The starting design was a 63-residue minibinder folded into two helices, set against ScpB, a subunit of the SMC-Scp complex, from the Parcubacteria group. Its first helix lay across a mostly helical patch of the target and made most of the contacts, while its second touched the edge of that patch. All structures and binding outcomes described here were computed, not measured.

Target sequence: MPVNKEKIVAKLEALLFIYGEALFFKKISQTLDMEEQEVKEAVMSLAESYKDGSRGLQLVVDDEKVQLTTKPEFGKLLEDMVKGELHEELTSASLETLSIIIYSAPISRAEVDYIRGVNSTFILRNLLIRGLIERELDPKRANAFIYKPSFEFLRHLGISKKEDLPEFEQFQQLIKSLRQPESNSDGQQQQAV

Starting binder sequence: PSKAVLKLMIALARFIIRVSRIHLKKAEKENSPDAEIYRSIIKRVSKLLAEKQEELAEKEAAD

Along the first helix, binder V5 and L8 rested on target L157, while binder M9, L12 and I16 gathered around target F171. Binder A11 met target L95, binder F15 reached target I115 and R116, and binder R18 formed a salt bridge with target E96. From the second helix, I41 and L48 touched target L174 and F171, respectively. Each variant was made from, and compared with, the best design up to that point, called the working design.

## Variant 1: A11H + L12Y + D34Y

With A11H + L12Y + D34Y, predicted binding was weaker. Binder A11 had sat against target L95, and binder L12 among target S99, Y103, F171 and I175, while binder D34 only grazed target E182. The variant could not be placed reliably. The new rings at 11 and 12 may have crowded the interface, but the three effects cannot be separated.

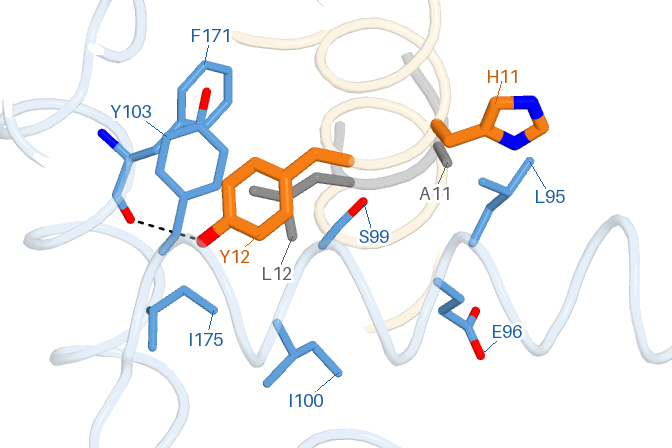
L12Y and A11H, with old side chains in gray, new ones in orange and target residues, including L95, Y103 and F171, in blue. Here and below, any dashes link polar atoms that lie close in one sampled model; the description keeps to bonds found in a majority of the models.

## Variant 2: A11W

A11W made the binder far less likely to bind, by the model. Alanine's methyl group had fitted against target L95, whereas tryptophan left no dependable bound arrangement. The helix probably runs too close to the target here to admit a double ring.

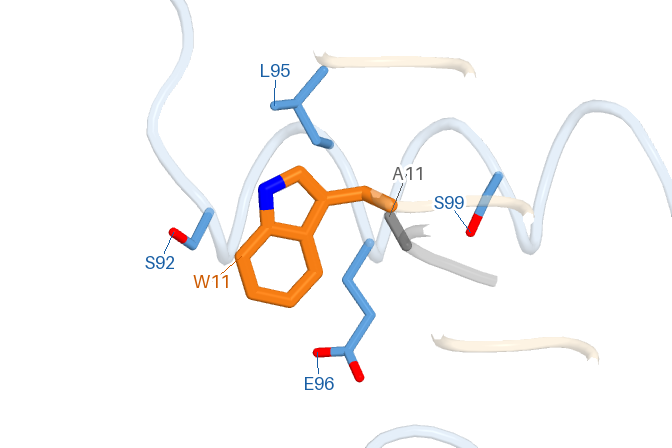
A11W beside target S92, L95, E96 and S99.

## Variant 3: V5F

V5F sent computed binding sharply down. The valine, near the start of the first helix, had nestled against target L157 and P166, and with phenylalanine the binder's position became uncertain. Both side chains are hydrophobic, which points to size or shape as the problem.

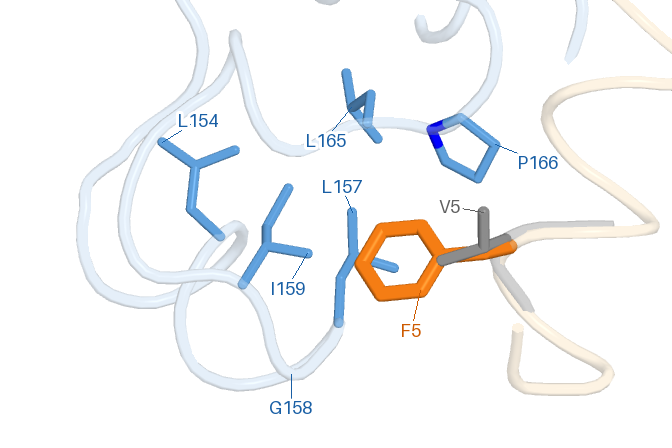
V5F laid onto the earlier design's pose, near target L157, L165 and P166.

## Variant 4: L12G

Predicted binding was much weaker with L12G. The leucine had filled the space between target S99, Y103, F171 and I175, and no convincing complex emerged without it. Glycine would leave that space empty, and its flexible backbone may also have loosened the helix.

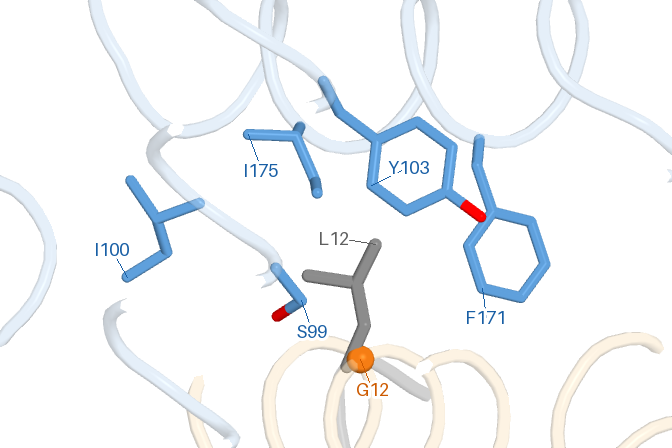
L12G among target S99, I100, Y103, F171 and I175.

## Variant 5: L12K

L12K also lowered computed binding by a wide margin, and the binder had no well-defined placement. Lysine is long enough to reach the leucine's partners, but it ends in a positive charge, which is probably costly to bury beside target F171 and I175.

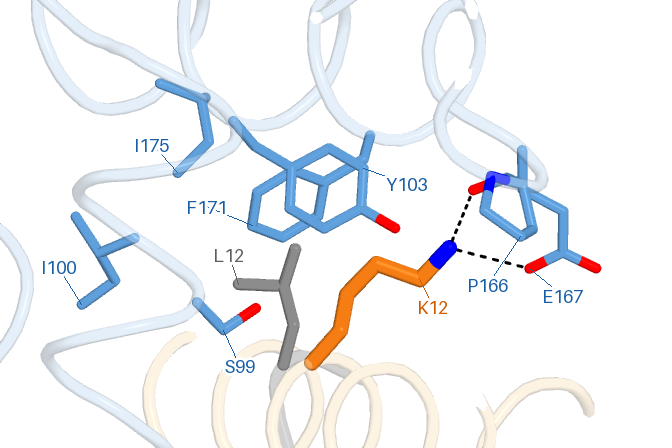
L12K with target Y103, E167, F171 and I175.

## Variant 6: A4L

A4L made predicted binding stronger, and this variant replaced the start as the working design. The alanine had only brushed target H87 and L157. Leucine reached far enough to lie against target F153 and L157, and binder L8 picked up a contact with target L95. The likely benefit was covering hydrophobic surface that a methyl group had left open.

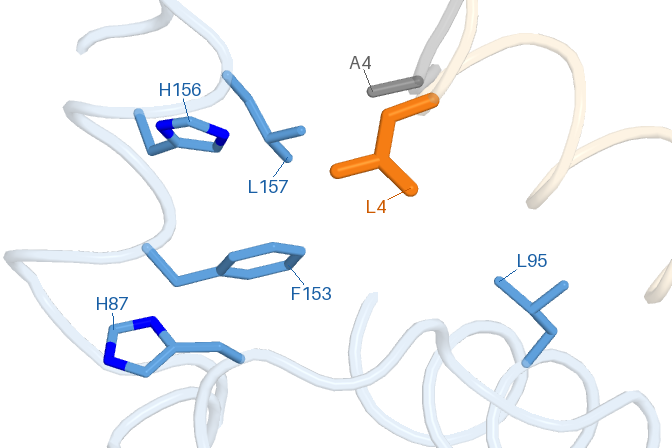
A4L near target H87, F153 and L157.

## Variant 7: L12D

With L12D, the design was modelled as far less likely to bind. In the working design, the leucine had rested on target Y103, F171 and I175, but aspartate gave no trustworthy pose. Its short, negatively charged side chain would have to shed water in a largely nonpolar pocket, probably with little in return.

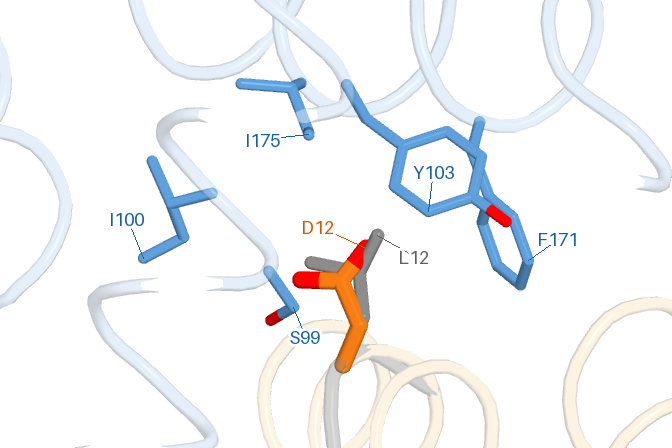
L12D laid onto the earlier design's pose, among target Y103, F171 and I175.

## Variant 8: L4M + I22T + Y38S

Computed binding went up with L4M + I22T + Y38S, and all three mutations entered the working design. Binder M4 kept the leucine's partners, target F153 and L157, and binder L8 gained contact with target F153. Binder positions 22 and 38 had no consistent contact with the target before or after. Flexible methionine may have let its neighbour settle better, though the gain cannot be assigned to any one mutation.

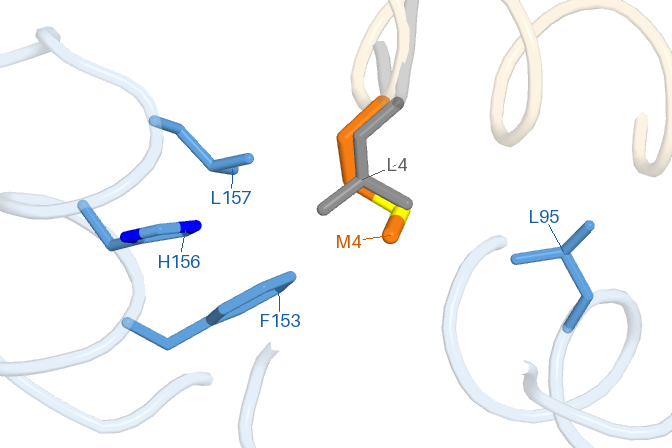
L4M beside target L95, F153, H156 and L157.

## Variant 9: V19A

V19A left predicted binding about the same, so the working design kept its valine. The binder shifted on the target, but alanine still touched target L178, as valine had. A small side chain appeared to be enough at this point on the first helix.

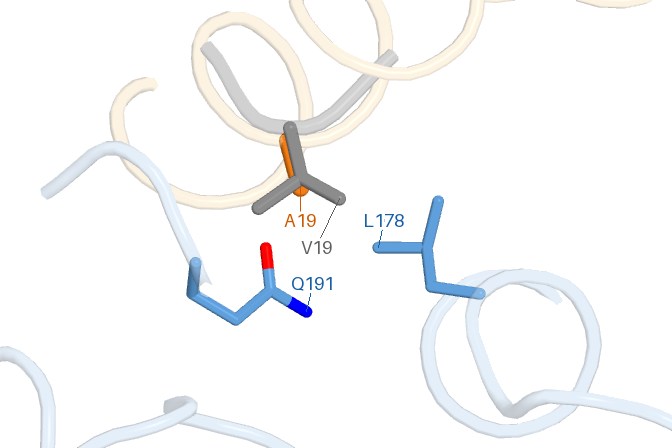
V19A with target L178 and Q191.

## Variant 10: F15V

Computed binding hardly moved with F15V, and the mutation was not taken up. The phenylalanine had spanned target E96, I100, I115, R116 and L178, of which valine kept only E96. Elsewhere, binder L8 gained target L157 and binder L12 gained target S99 and I100, while binder M4 lost target F153 and binder L48 lost target E167. Closer seating of L8 and L12 may have offset the losses.

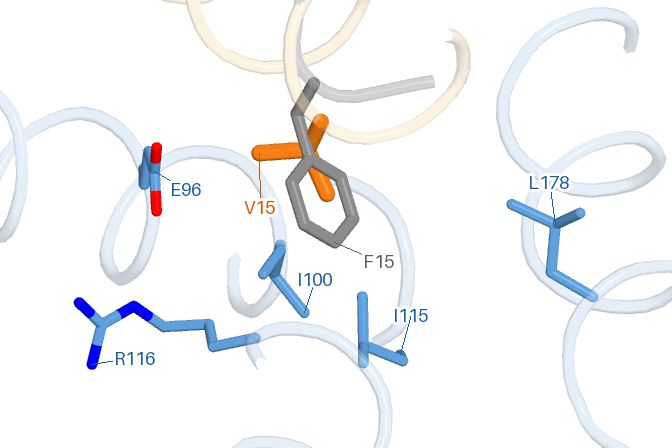
F15V against target E96, I100, I115, R116 and L178.

## Variant 11: S2F

S2F weakened predicted binding. The serine, in the loop ahead of the first helix, had skimmed target L157, and phenylalanine found no lasting partner. An exposed hydrophobic ring may be a liability, but so small a change in contacts does not really explain the drop.

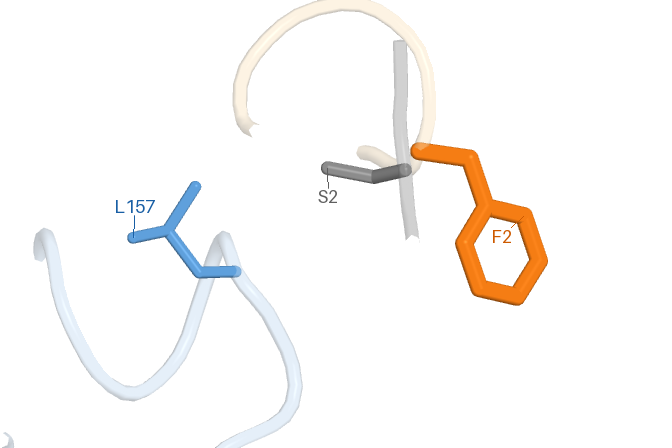
S2F and target L157.

## Variant 12: F15V + V19A + S38Y

F15V + V19A + S38Y was more likely to bind, by the model, and became the working design. Binder V15 touched target E96 and I100, giving up the ring's wider reach, and binder A19 stayed on target L178. Binder position 38, back to its original tyrosine, still made no regular contact. Binder L8 again gained target L157 and binder L12 gained target S99 and I100, while binder L48 lost target E167.

Neither F15V nor V19A had helped alone. The two smaller side chains may together have let the helix sit closer, or the tyrosine may have supported the binder's own fold, so the credit belongs to the combination.

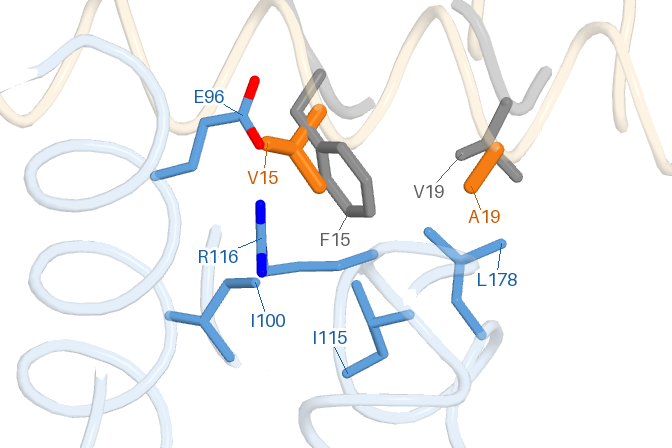
F15V and V19A facing target E96, I100, I115 and L178.

## Variant 13: L8Q + V15L + I41F

Computed binding fell steeply with L8Q + V15L + I41F. Binder L8 had lain against target L98, S99, F153 and L157, binder V15 against target E96 and I100, and binder I41 against target L174. Afterwards, no binding position could be trusted. A polar amide in the greasy surroundings of position 8 is a plausible cause, although the added bulk at 15 and 41 could have contributed.

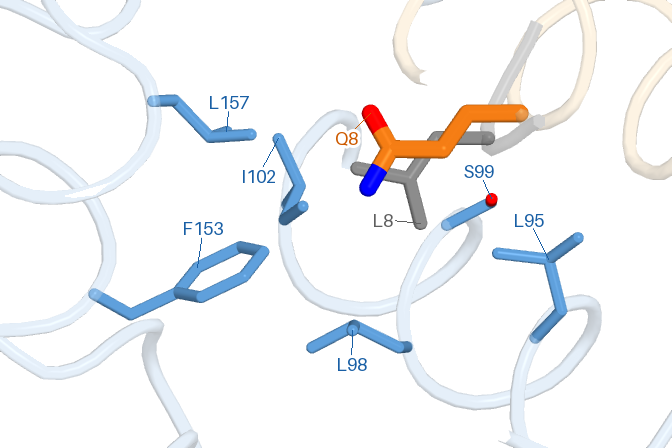
L8Q among target L98, S99, F153 and L157.

## Variant 14: L8D + L12W + E30N

L8D + L12W + E30N gave far weaker predicted binding, with no reliable pose. On the old footing, binder D8 would bring a charge up to target F153 and L157, and binder W12 would push a large ring into the pocket at target Y103, F171 and I175. Either seems a likelier cause than replacing binder E30, which had no stable partner on the target.

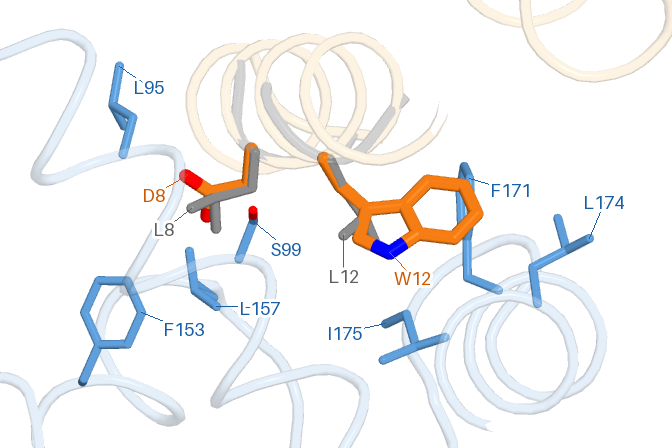
L12W and L8D laid onto the earlier design's pose, with target F153, L157, F171 and I175.

## Variant 15: A11T + A19L + R44Q

With A11T + A19L + R44Q, predicted binding was essentially unchanged, and the working design stood. Binder T11 kept target L95 and added E96, binder L19 kept target L178 and added I115, and binder Q44 stayed at the fringe, near target Q170 and L174. Binder H23 also gained a hydrogen bond to the backbone of target L178. The extra contacts brought no net gain, but they suggest that position 11 has room for a modest side chain such as threonine.

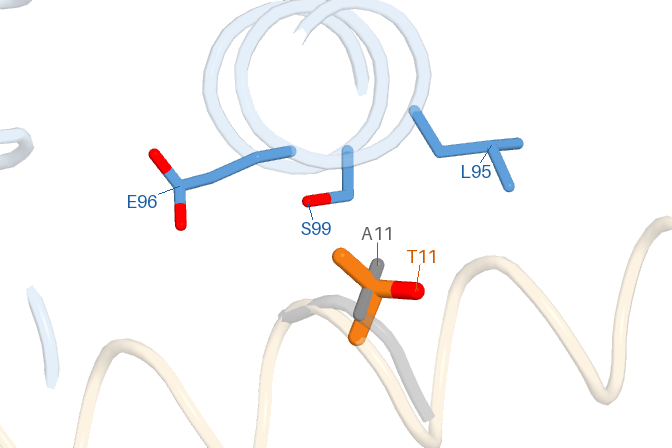
A11T beside target L95, E96 and S99.

## Variant 16: L8F + L12M + R18A

L8F + L12M + R18A left the design much less likely to bind, by the model. Binder F8 kept the leucine's partners, added target L95 and I102, and made a backbone hydrogen bond with target S99. Binder M12 occupied the same pocket as before. However, binder A18 could not form the salt bridge to target E96, and the pose shifted, with binder V5 losing target L165 and binder A19 losing target L178. The missing charge pair, displacement by the ring or a poorer fit of methionine could each have played a part.

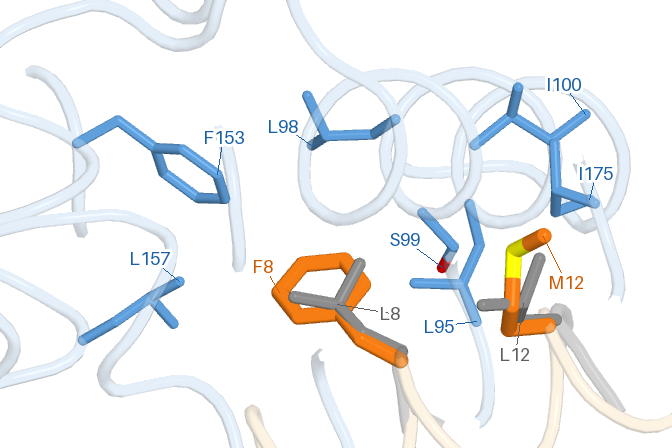
L8F and L12M with target L95, S99, F153, L157 and I175.

## Variant 17: S2V + A19I + L48K

Computed binding stayed roughly level with S2V + A19I + L48K, and none of the three was carried forward. Binder position 2 remained clear of the target, while binder I19 extended from target L178 to Y114 and I115. On the second helix, K48 kept the leucine's contact with target F171 and added a salt bridge to target E167. Such pairs at an interface's rim compete with water, which may be why no benefit showed.

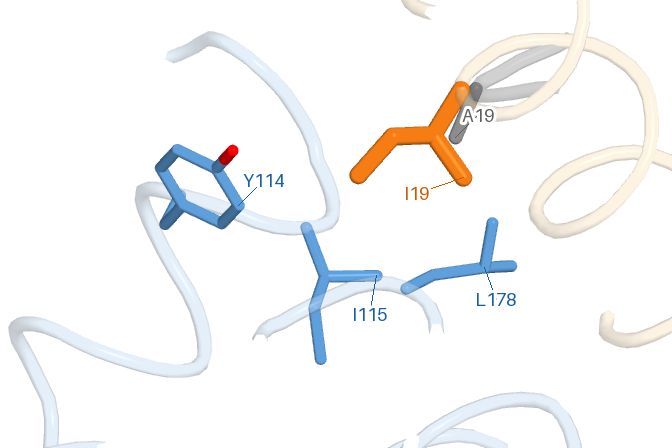
A19I near target Y114, I115 and L178.

## Variant 18: L12R + R18K + E30F

Predicted binding was far weaker with L12R + R18K + E30F. Binder R12 still touched target S99, I100 and Y103, with a backbone hydrogen bond to S99, but lost target F171 and I175. Binder K18 only grazed target E96 and R116, with no salt bridge, and binder position 30 remained unengaged. Binder I16 also traded target L174 and L178 for I175. A charge at position 12 fits the earlier losses there, though the broken salt bridge may share the blame.

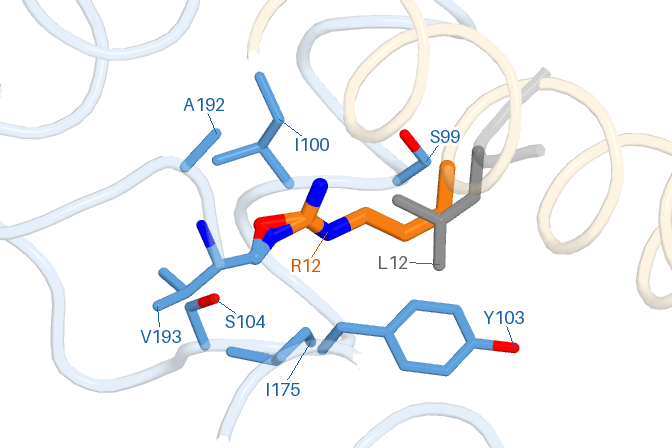
L12R among target S99, I100, Y103 and I175.

## The final design

The best design overall was variant 12, whose predicted binding was far stronger than the start's and whose interface was modelled with confidence. It differed from the start by A4M + F15V + V19A + I22T.

Final binder sequence: PSKMVLKLMIALARVIIRASRTHLKKAEKENSPDAEIYRSIIKRVSKLLAEKQEELAEKEAAD

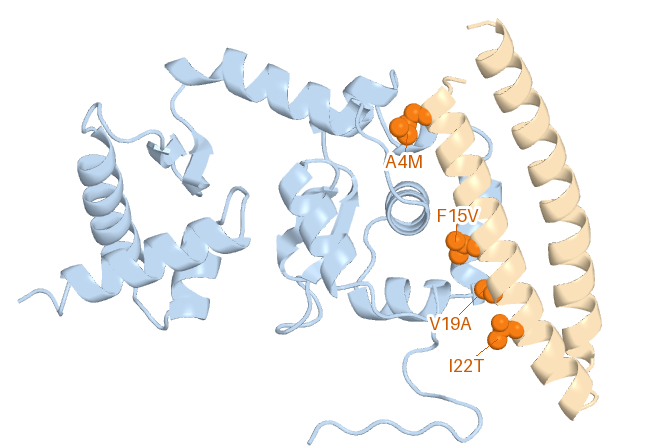
The whole final complex, with the target in pale blue, the binder in pale orange and the side chains that differ from the start as orange spheres.

## What this target wants

The predictions favored a helix with a closely fitted hydrophobic face. At its centre were binder L8, against target L98, F153 and L157, and binder L12, against target I100, Y103, F171 and I175. Binder M9, I16, I41 and L48 continued that face around target F171 and L174, although none was tested alone. Binder position 4 did better with leucine or methionine, long enough to reach target L157. Arginine at binder position 18 looked worth keeping for its salt bridge to target E96, though it was only ever changed alongside other residues.

Elsewhere on the binder, the predictions favored compact side chains: valine at 5 and alanine at 11, with threonine apparently tolerated there. Valine at 15 and alanine at 19 did best in combination with tyrosine at 38, though both positions also accepted larger hydrophobic residues. The clearest things to avoid were glycine or a charge at 12 and large aromatic rings at 5 or 11. Phenylalanine at 2 was a milder liability, and every variant that replaced binder L8 fared much worse, always in company with other mutations. Added contacts at the rim did not by themselves strengthen predicted binding, which seemed to depend most on how well the central side chains fitted.